The target is the ribosome-associated translation inhibitor RaiA, from the Bacteroidota/Chlorobiota group.

Target sequence: MQLRITARHFHAPEELQAHIRERIQALTRFYDGITSAHVVLTKRNGPTGGRHAEVILNVYRQQLTAEASAPTHQEAVDRCAEHLRRQLLKYKDKLRSVQQQAHR

Starting minibinder sequence: MSLKERIYNFVSENLEPIREEAEKDGKRAEKEIEAMVKEEFPDVSEERLELFLYALHYFLFGPSSEDDPDISIEDFAREGEKLLQ

Computed backbone of the complex, before any changes:
Amino acid sequence: MQLRITARHFHAPEELQAHIRERIQALTRFYDGITSAHVVLTKRNGPTGGRHAEVILNVYRQQLTAEASAPTHQEAVDRCAEHLRRQLLKYKDKLRSVQQQAHR
Amino acid sequence: MSLKERIYNFVSENLEPIREEAEKDGKRAEKEIEAMVKEEFPDVSEERLELFLYALHYFLFGPSSEDDPDISIEDFAREGEKLLQ
């Protein structure tokens, strides 16, 4: 899985980058066909915290996205990963159900 | 050779090379998988090839979690035959 991290208008510390790689790579345990991932980090002011993350996963003929805001980028990415876990499980069900639909 | 046997042989011959390429370059592997399927089944409609490609991607990459059932190559070939007909 190719992973790109973009930090808008700041430099993401190495510890943050390592956290992101670990959390995003762990998604392969739910579906091993993720071709690429892009994580976009921004600093925002908001009621839920000043750190925002958007995560985009590419899979066969579909793109899965999640975004979250939190007090830290680590937390924002963790929330994205949890949303993407559920989306990956749904995507797997979609792939599996295609066989059942063709049976009809 | 039956269509099921053709699918079985296609997957048996290409399973490991496809998974190895996907670890190196997922986009390239995706394009290669589609090209290989189109070359193997040239008389099948685009609609049926798309269904088969979804099933193939599940077979190749889907059963990676503890909750997924194992799918044998024989089981995949049986279901894949239905998708291509």

All structures and outcomes here are computed, with each verdict resting on a modelled interface and none on a measurement.

Q: Binder Glu30, in helix 2, rests against the target's Tyr60. What does Glu30Trp do?

A: This variant is expected to be a much weaker binder, so the starting design remains the template, the best design so far and the base for the next substitution. The complex can no longer be modelled reliably. One possibility is that the bulky indole does not fit beside Tyr60.

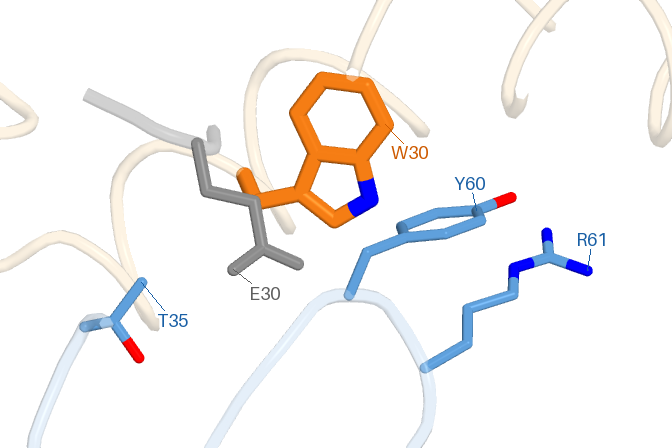
Glu30Trp, with the old side chain in gray, the new one in orange, and target Thr35, Tyr60 and Arg61 in blue. Only one of the repeated predictions is pictured each time, with dashes for its possible hydrogen bonds; only those that persist from model to model count as bonds in the text.

Q: In helix 4, binder Glu79 only grazes target Gln99 and His103. How does Glu79Thr fare?

A: It is predicted to improve binding, and Thr79 joins the template. The threonine packs against Gln99 and hydrogen-bonds to His103, although binder Ala55 loses its packing with Gln99. A short side chain with a hydroxyl probably suits this close approach to the target helix better than a long, charged one.

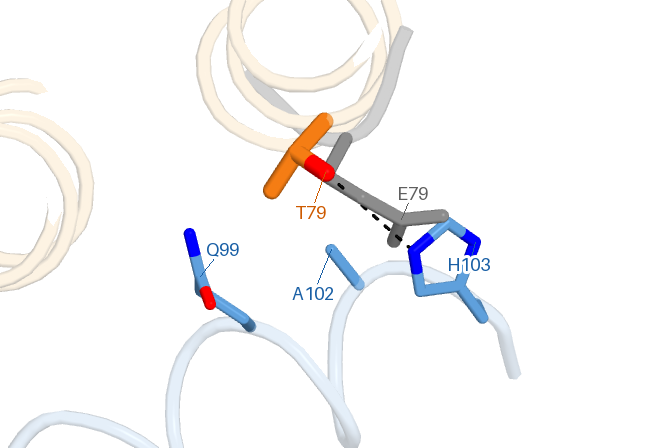
Glu79Thr beside target Gln99, Ala102 and His103.

Q: Binder Ala55, in helix 3, makes faint contact with target Val98 and Gln99. What follows from Ala55Ile?

A: The substitution is expected to reduce affinity sharply and is not kept. Isoleucine packs against both target residues, but binder Leu83 loses its packing with Val98. The branched side chain may act as a wedge, making its own contacts at the expense of the surrounding fit.

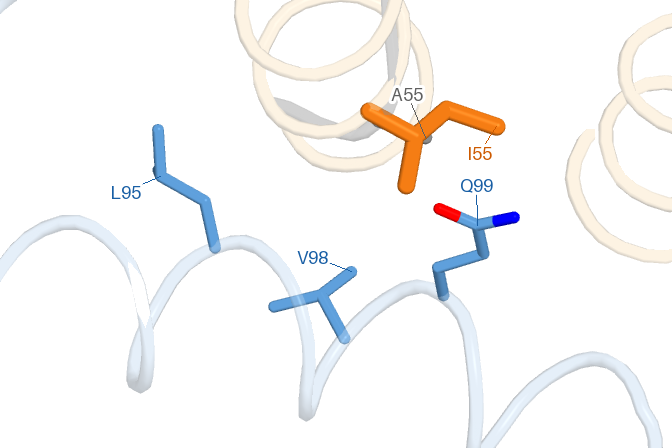
Ala55Ile with target Leu95, Val98 and Gln99.

Q: Binder Tyr58, in helix 3, lies against target Lys92, Leu95, Arg96 and Gln99 and hydrogen-bonds to Arg96. What happens with Tyr58Asp?

A: A far weaker binder is expected, and the template keeps Tyr58. No dependable binding arrangement emerges. Aspartate could in principle pair with the nearby positive charges, but it probably cannot replace a ring that covers about two turns of the target helix.

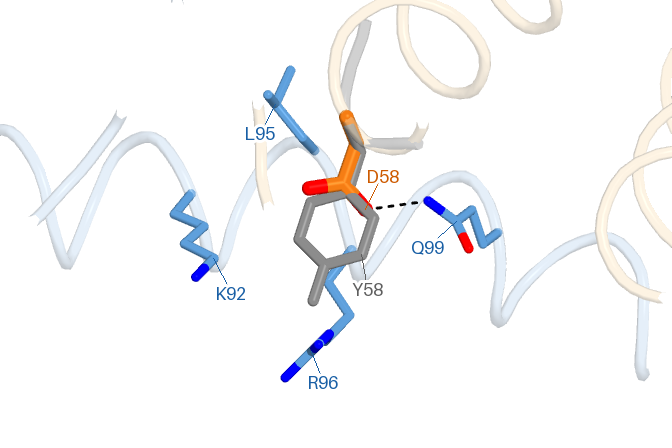
Tyr58Asp with target Lys92, Leu95, Arg96 and Gln99.

Q: Asp25, in a binder loop, brushes target Gln2. What is the effect of Asp25Met?

A: It is predicted to impair binding, so Asp25 stays. Methionine makes the same marginal contact with Gln2, and the interface offers no clear explanation. An exposed loop may simply accommodate aspartate better than a hydrophobic side chain.

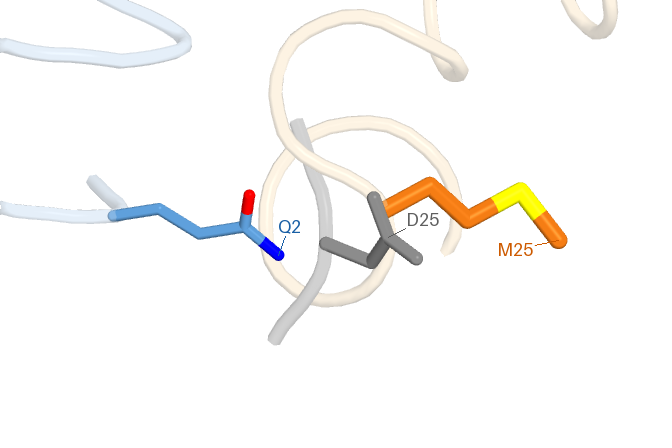
Asp25Met near target Gln2.

Q: Binder Glu50, in helix 3, packs against target Arg61 and forms a salt bridge with it. How does Glu50Tyr compare?

A: The variant is expected to be a stronger binder and becomes the template. Tyr50 still packs against Arg61, though the salt bridge is gone. An aromatic ring offers a broad surface to arginine's flat, positive group, which may be worth more here than a charge pair competing with water.

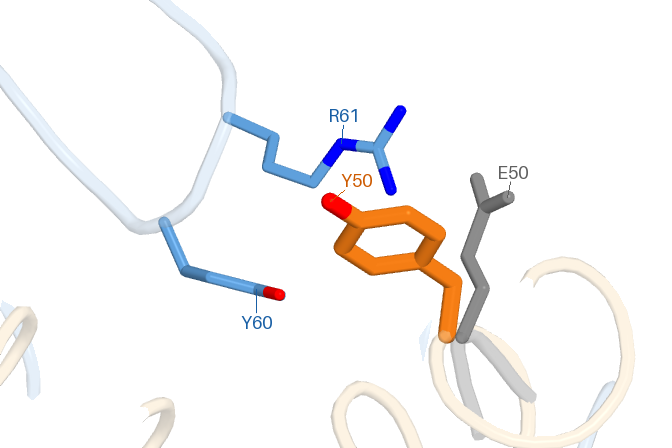
Glu50Tyr alongside target Tyr60 and Arg61.

Q: With Tyr50 now in the template, binder Ala55 in helix 3 just reaches target Val98. What does Ala55Ile do in this setting?

A: It is again predicted to impair binding severely, and alanine is retained. This time the binder cannot be placed on the target with any certainty. The same outcome on two templates suggests that this position has little room for a bulky, branched residue.

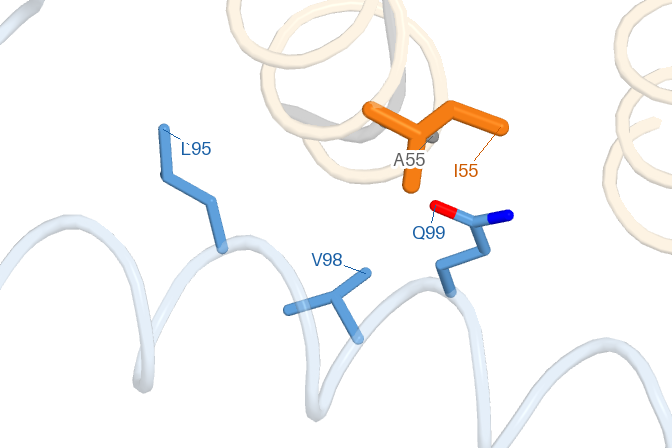
Ala55Ile on the Tyr50 template, with target Leu95, Val98 and Gln99.

Q: Binder Phe61, in helix 3, sits on the target loop of Tyr31, Asp32 and Gly33, and its backbone hydrogen-bonds to that of Asp32. What comes of Phe61Met?

A: The change is expected to reduce affinity greatly and is dropped. The predicted complex is too uncertain for contacts to be read. Methionine is hydrophobic too, but its flexible chain probably lacks the flat, rigid surface that phenylalanine presents to this loop.

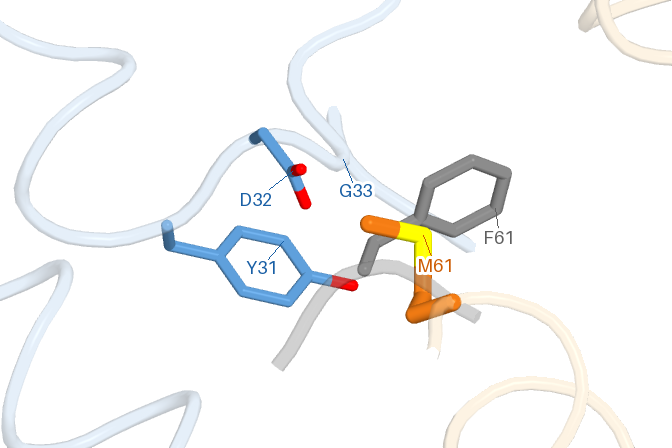
Phe61Met at target Tyr31, Asp32 and Gly33.

Q: What about Phe61Ala, which replaces the same binder ring on target Tyr31, Asp32 and Gly33 with a methyl group?

A: This too is expected to be a much weaker binder, leaving Phe61 in place. Once more there is no trustworthy bound structure. Alanine and methionine both have the backbone atoms for the hydrogen bond to Asp32, so the ring itself appears to matter, perhaps by holding the two backbones together.

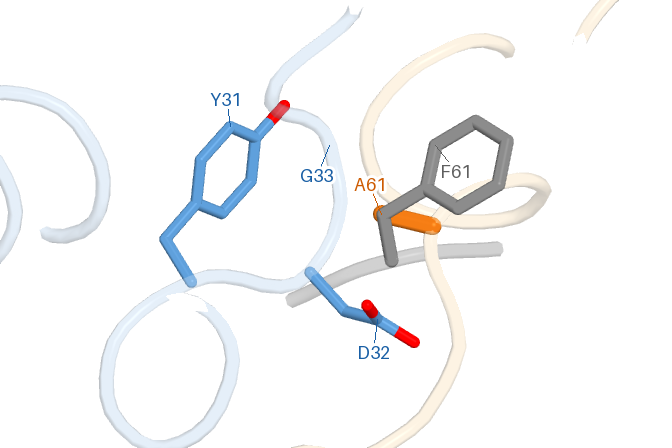
Phe61Ala at target Tyr31, Asp32 and Gly33.

Q: Ile71, in a binder loop, has only a glancing contact with target Gln99. How does Ile71Thr turn out?

A: It is predicted to impair binding strongly, and the template is unchanged. Thr71 has no persistent contact with the target. Losing so light a touch hardly explains so large an effect; isoleucine may instead supply hydrophobic packing that supports the binder's own fold.

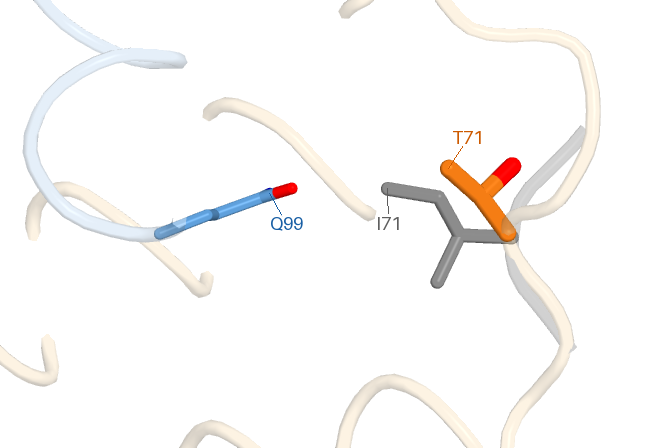
Ile71Thr near target Gln99.

Q: Binder Glu66, also in a loop, leans on target Phe30. What does Glu66Asp change?

A: Predicted affinity stays about the same, and the template keeps Glu66. Aspartate preserves the charge but is one methylene shorter, and it makes no lasting contact with the target. The packing against Phe30 therefore seems to contribute little.

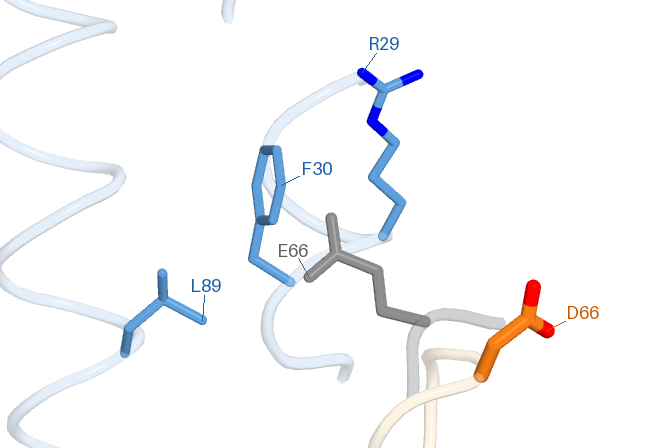
Glu66Asp with target Arg29, Phe30 and Leu89.

Q: Binder Gly26, in helix 2, lightly touches target Thr35. What is predicted for Gly26Ser?

A: A weaker binder is expected, so glycine stays. Ser26 hydrogen-bonds to the backbone of target Met1 and Thr35, and both it and binder Glu30 now pack against Thr35. These gains do not account for the outcome. Making room for a side chain may strain the local backbone or shift the binder's seating.

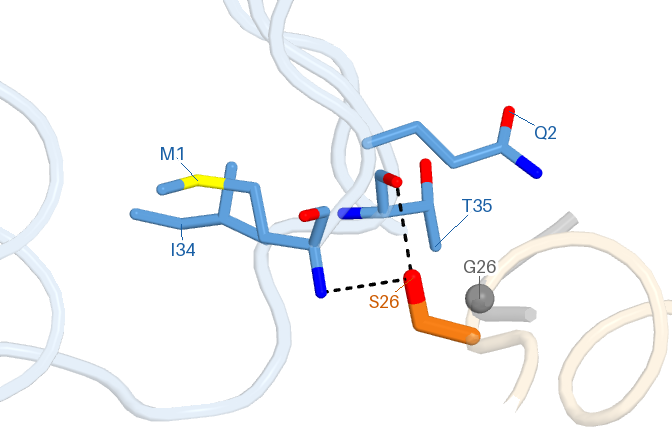
Gly26Ser among target Met1, Gln2, Ile34 and Thr35.

Q: Binder Arg78, in helix 4, has no consistent contact with the target. What happens with Arg78Thr?

A: Binding is predicted to be essentially unchanged, and the substitution is not carried forward. Threonine does not engage the target either. The position probably faces away from the interface enough that its length and charge matter little.

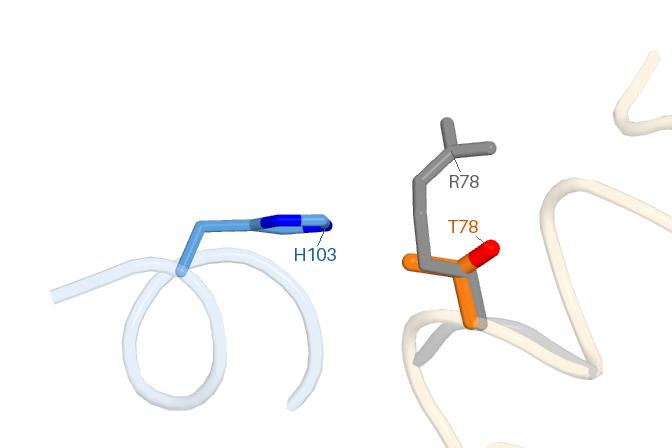
Arg78Thr, shown with target His103.

Q: Further along helix 4, binder Lys82 rests on target Ala102. How does Lys82Tyr fare?

A: It is expected to reduce affinity and is set aside. Tyr82 packs against target Gln101 as well as Ala102. Binder Ile71 gains packing with target Gln99, and binder Thr79 gains a hydrogen bond to Gln99 and packing with Ala102, but binder Leu83 loses its hold on Ala102. The rearrangement may trade a well-seated hydrophobic contact for several less useful ones.

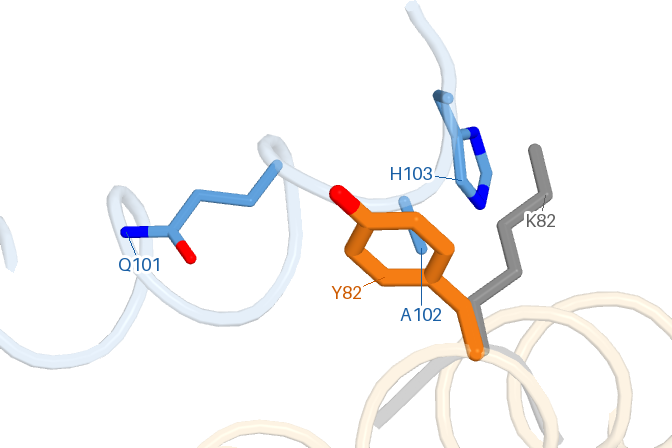
Lys82Tyr beside target Gln101, Ala102 and His103.

Q: Binder Leu83, in helix 4, nestles against target Val98 and Ala102. What does Leu83Trp do?

A: The variant is expected to be a weaker binder, so Leu83 remains. Tryptophan keeps both contacts and adds target Gln101, so lost contacts are not the explanation. Leucine may already match this small hydrophobic patch, with the larger ring fitting less comfortably.

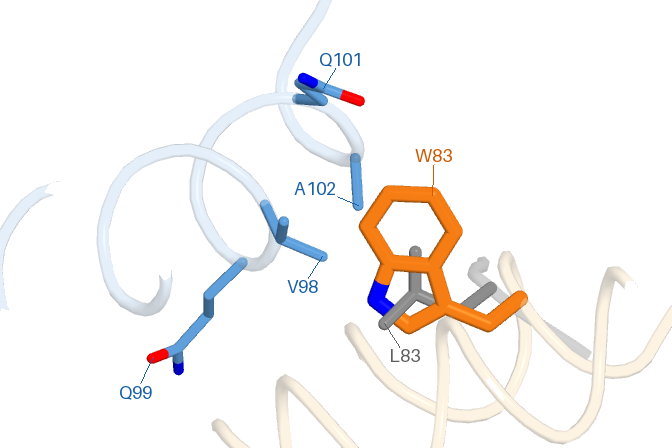
Leu83Trp with target Val98, Gln99, Gln101 and Ala102.

Q: Pro63 lies in a binder loop and makes no regular contact with the target. What is the effect of Pro63Ala?

A: It is expected to enhance affinity, and Ala63 enters the template. Alanine makes no sustained target contact either, but its neighbour, binder Ser64, now packs against target Tyr31. Removing proline's backbone constraint probably lets the loop settle closer to the target.

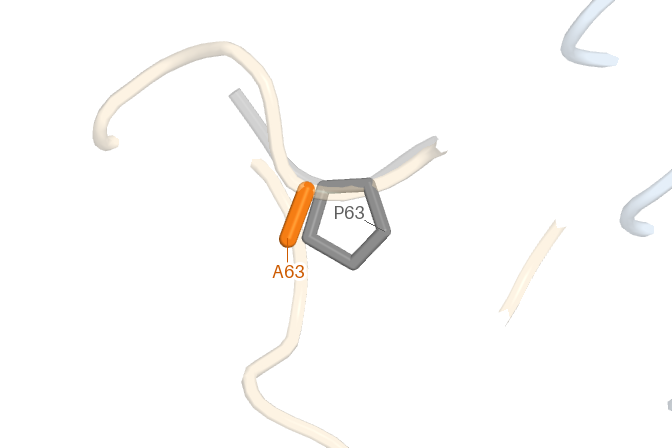
Pro63Ala, with no target residue close enough to be drawn.

Q: Binder Tyr50, in helix 3, lies against target Arg61. How does Tyr50Trp compare?

A: The substitution is predicted to impair binding and is not adopted. Trp50 packs against target Tyr60 as well as Arg61. The extra contact does not explain the result, though the larger ring may meet the arginine at a poorer angle or crowd the binder residues around Tyr60.

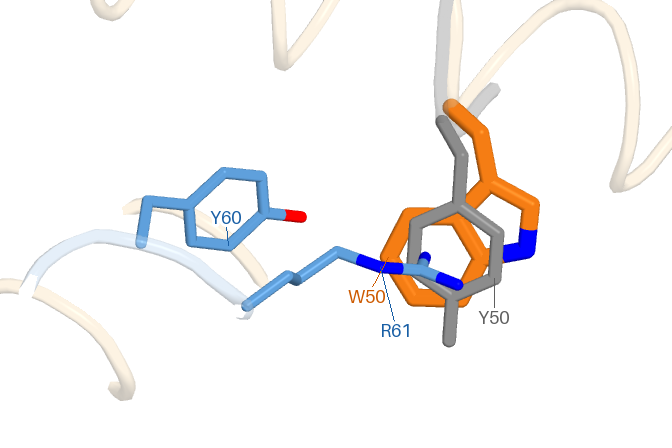
Tyr50Trp alongside target Tyr60 and Arg61.

Q: Tyr50Asp exchanges the same binder ring on target Arg61 for a short acidic side chain. What results?

A: This variant is expected to be a far weaker binder, and Tyr50 stays. Asp50 forms a salt bridge with Arg61 but lacks the packing that glutamate, tyrosine and tryptophan all provide. Together, these residues suggest that a well-fitted surface against the arginine matters more than an opposite charge.

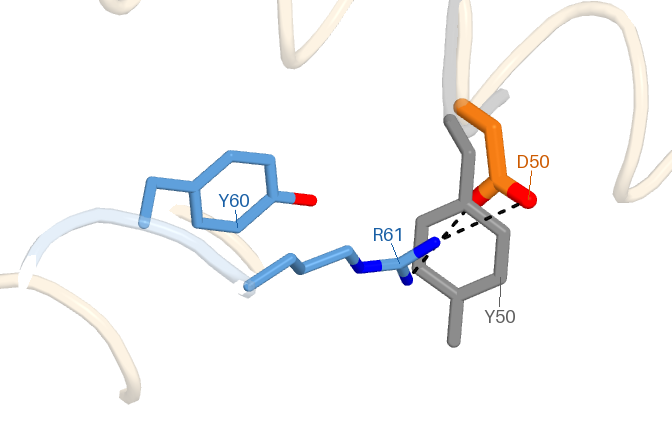
Tyr50Asp alongside target Tyr60 and Arg61.

Q: Which design comes out best overall?

A: It is the template carrying Glu79Thr, Glu50Tyr and Pro63Ala. It is expected to be a much stronger binder than the starting design, and its interface is predicted with confidence.

Final sequence: MSLKERIYNFVSENLEPIREEAEKDGKRAEKEIEAMVKEEFPDVSEERLYLFLYALHYFLFGASSEDDPDISIEDFARTGEKLLQ

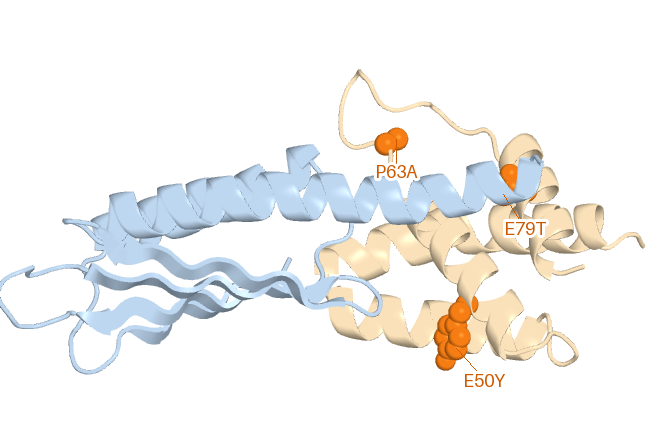
The whole final complex, with the target in pale blue, the binder in pale orange, and the side chains changed by Glu50Tyr, Pro63Ala and Glu79Thr as orange spheres.

Q: What does this target want from a binder?

A: The predictions favor an aromatic face on binder helix 3. Phe61 covers the target loop from Tyr31 to Gly33, Tyr58 lies along the target helix from Lys92 to Gln99, and Tyr50 meets target Arg61, where tyrosine does better than tryptophan or either acid. Binder Glu30, Leu53, Tyr54 and His57 surround target Tyr60, although only Glu30 among them is tested by a substitution.

Along the target's last helix, the predictions favor side chains of modest bulk. Binder position 55 does best as alanine, whose backbone hydrogen-bonds to target Gln99 in the final design. Binder Thr79 offers a short polar group to target His103, and binder Leu83 covers target Val98 and Ala102. In the loop after helix 3, alanine is preferred to proline at 63, and in the final design binder Ser64 hydrogen-bonds to target Lys92 and to the backbone of target Phe30 and Tyr31. Binder Asp25, Gly26 and Ile71 are worth keeping despite their scant target contact.

The predictions argue against removing the binder's rings at 58 and 61, putting isoleucine at 55, or placing large aromatics at 30, 82 or 83. Several variants gain contacts yet are expected to be weaker binders, so the modelled preference is for side chains that fit the available space and leave their neighbours' packing intact.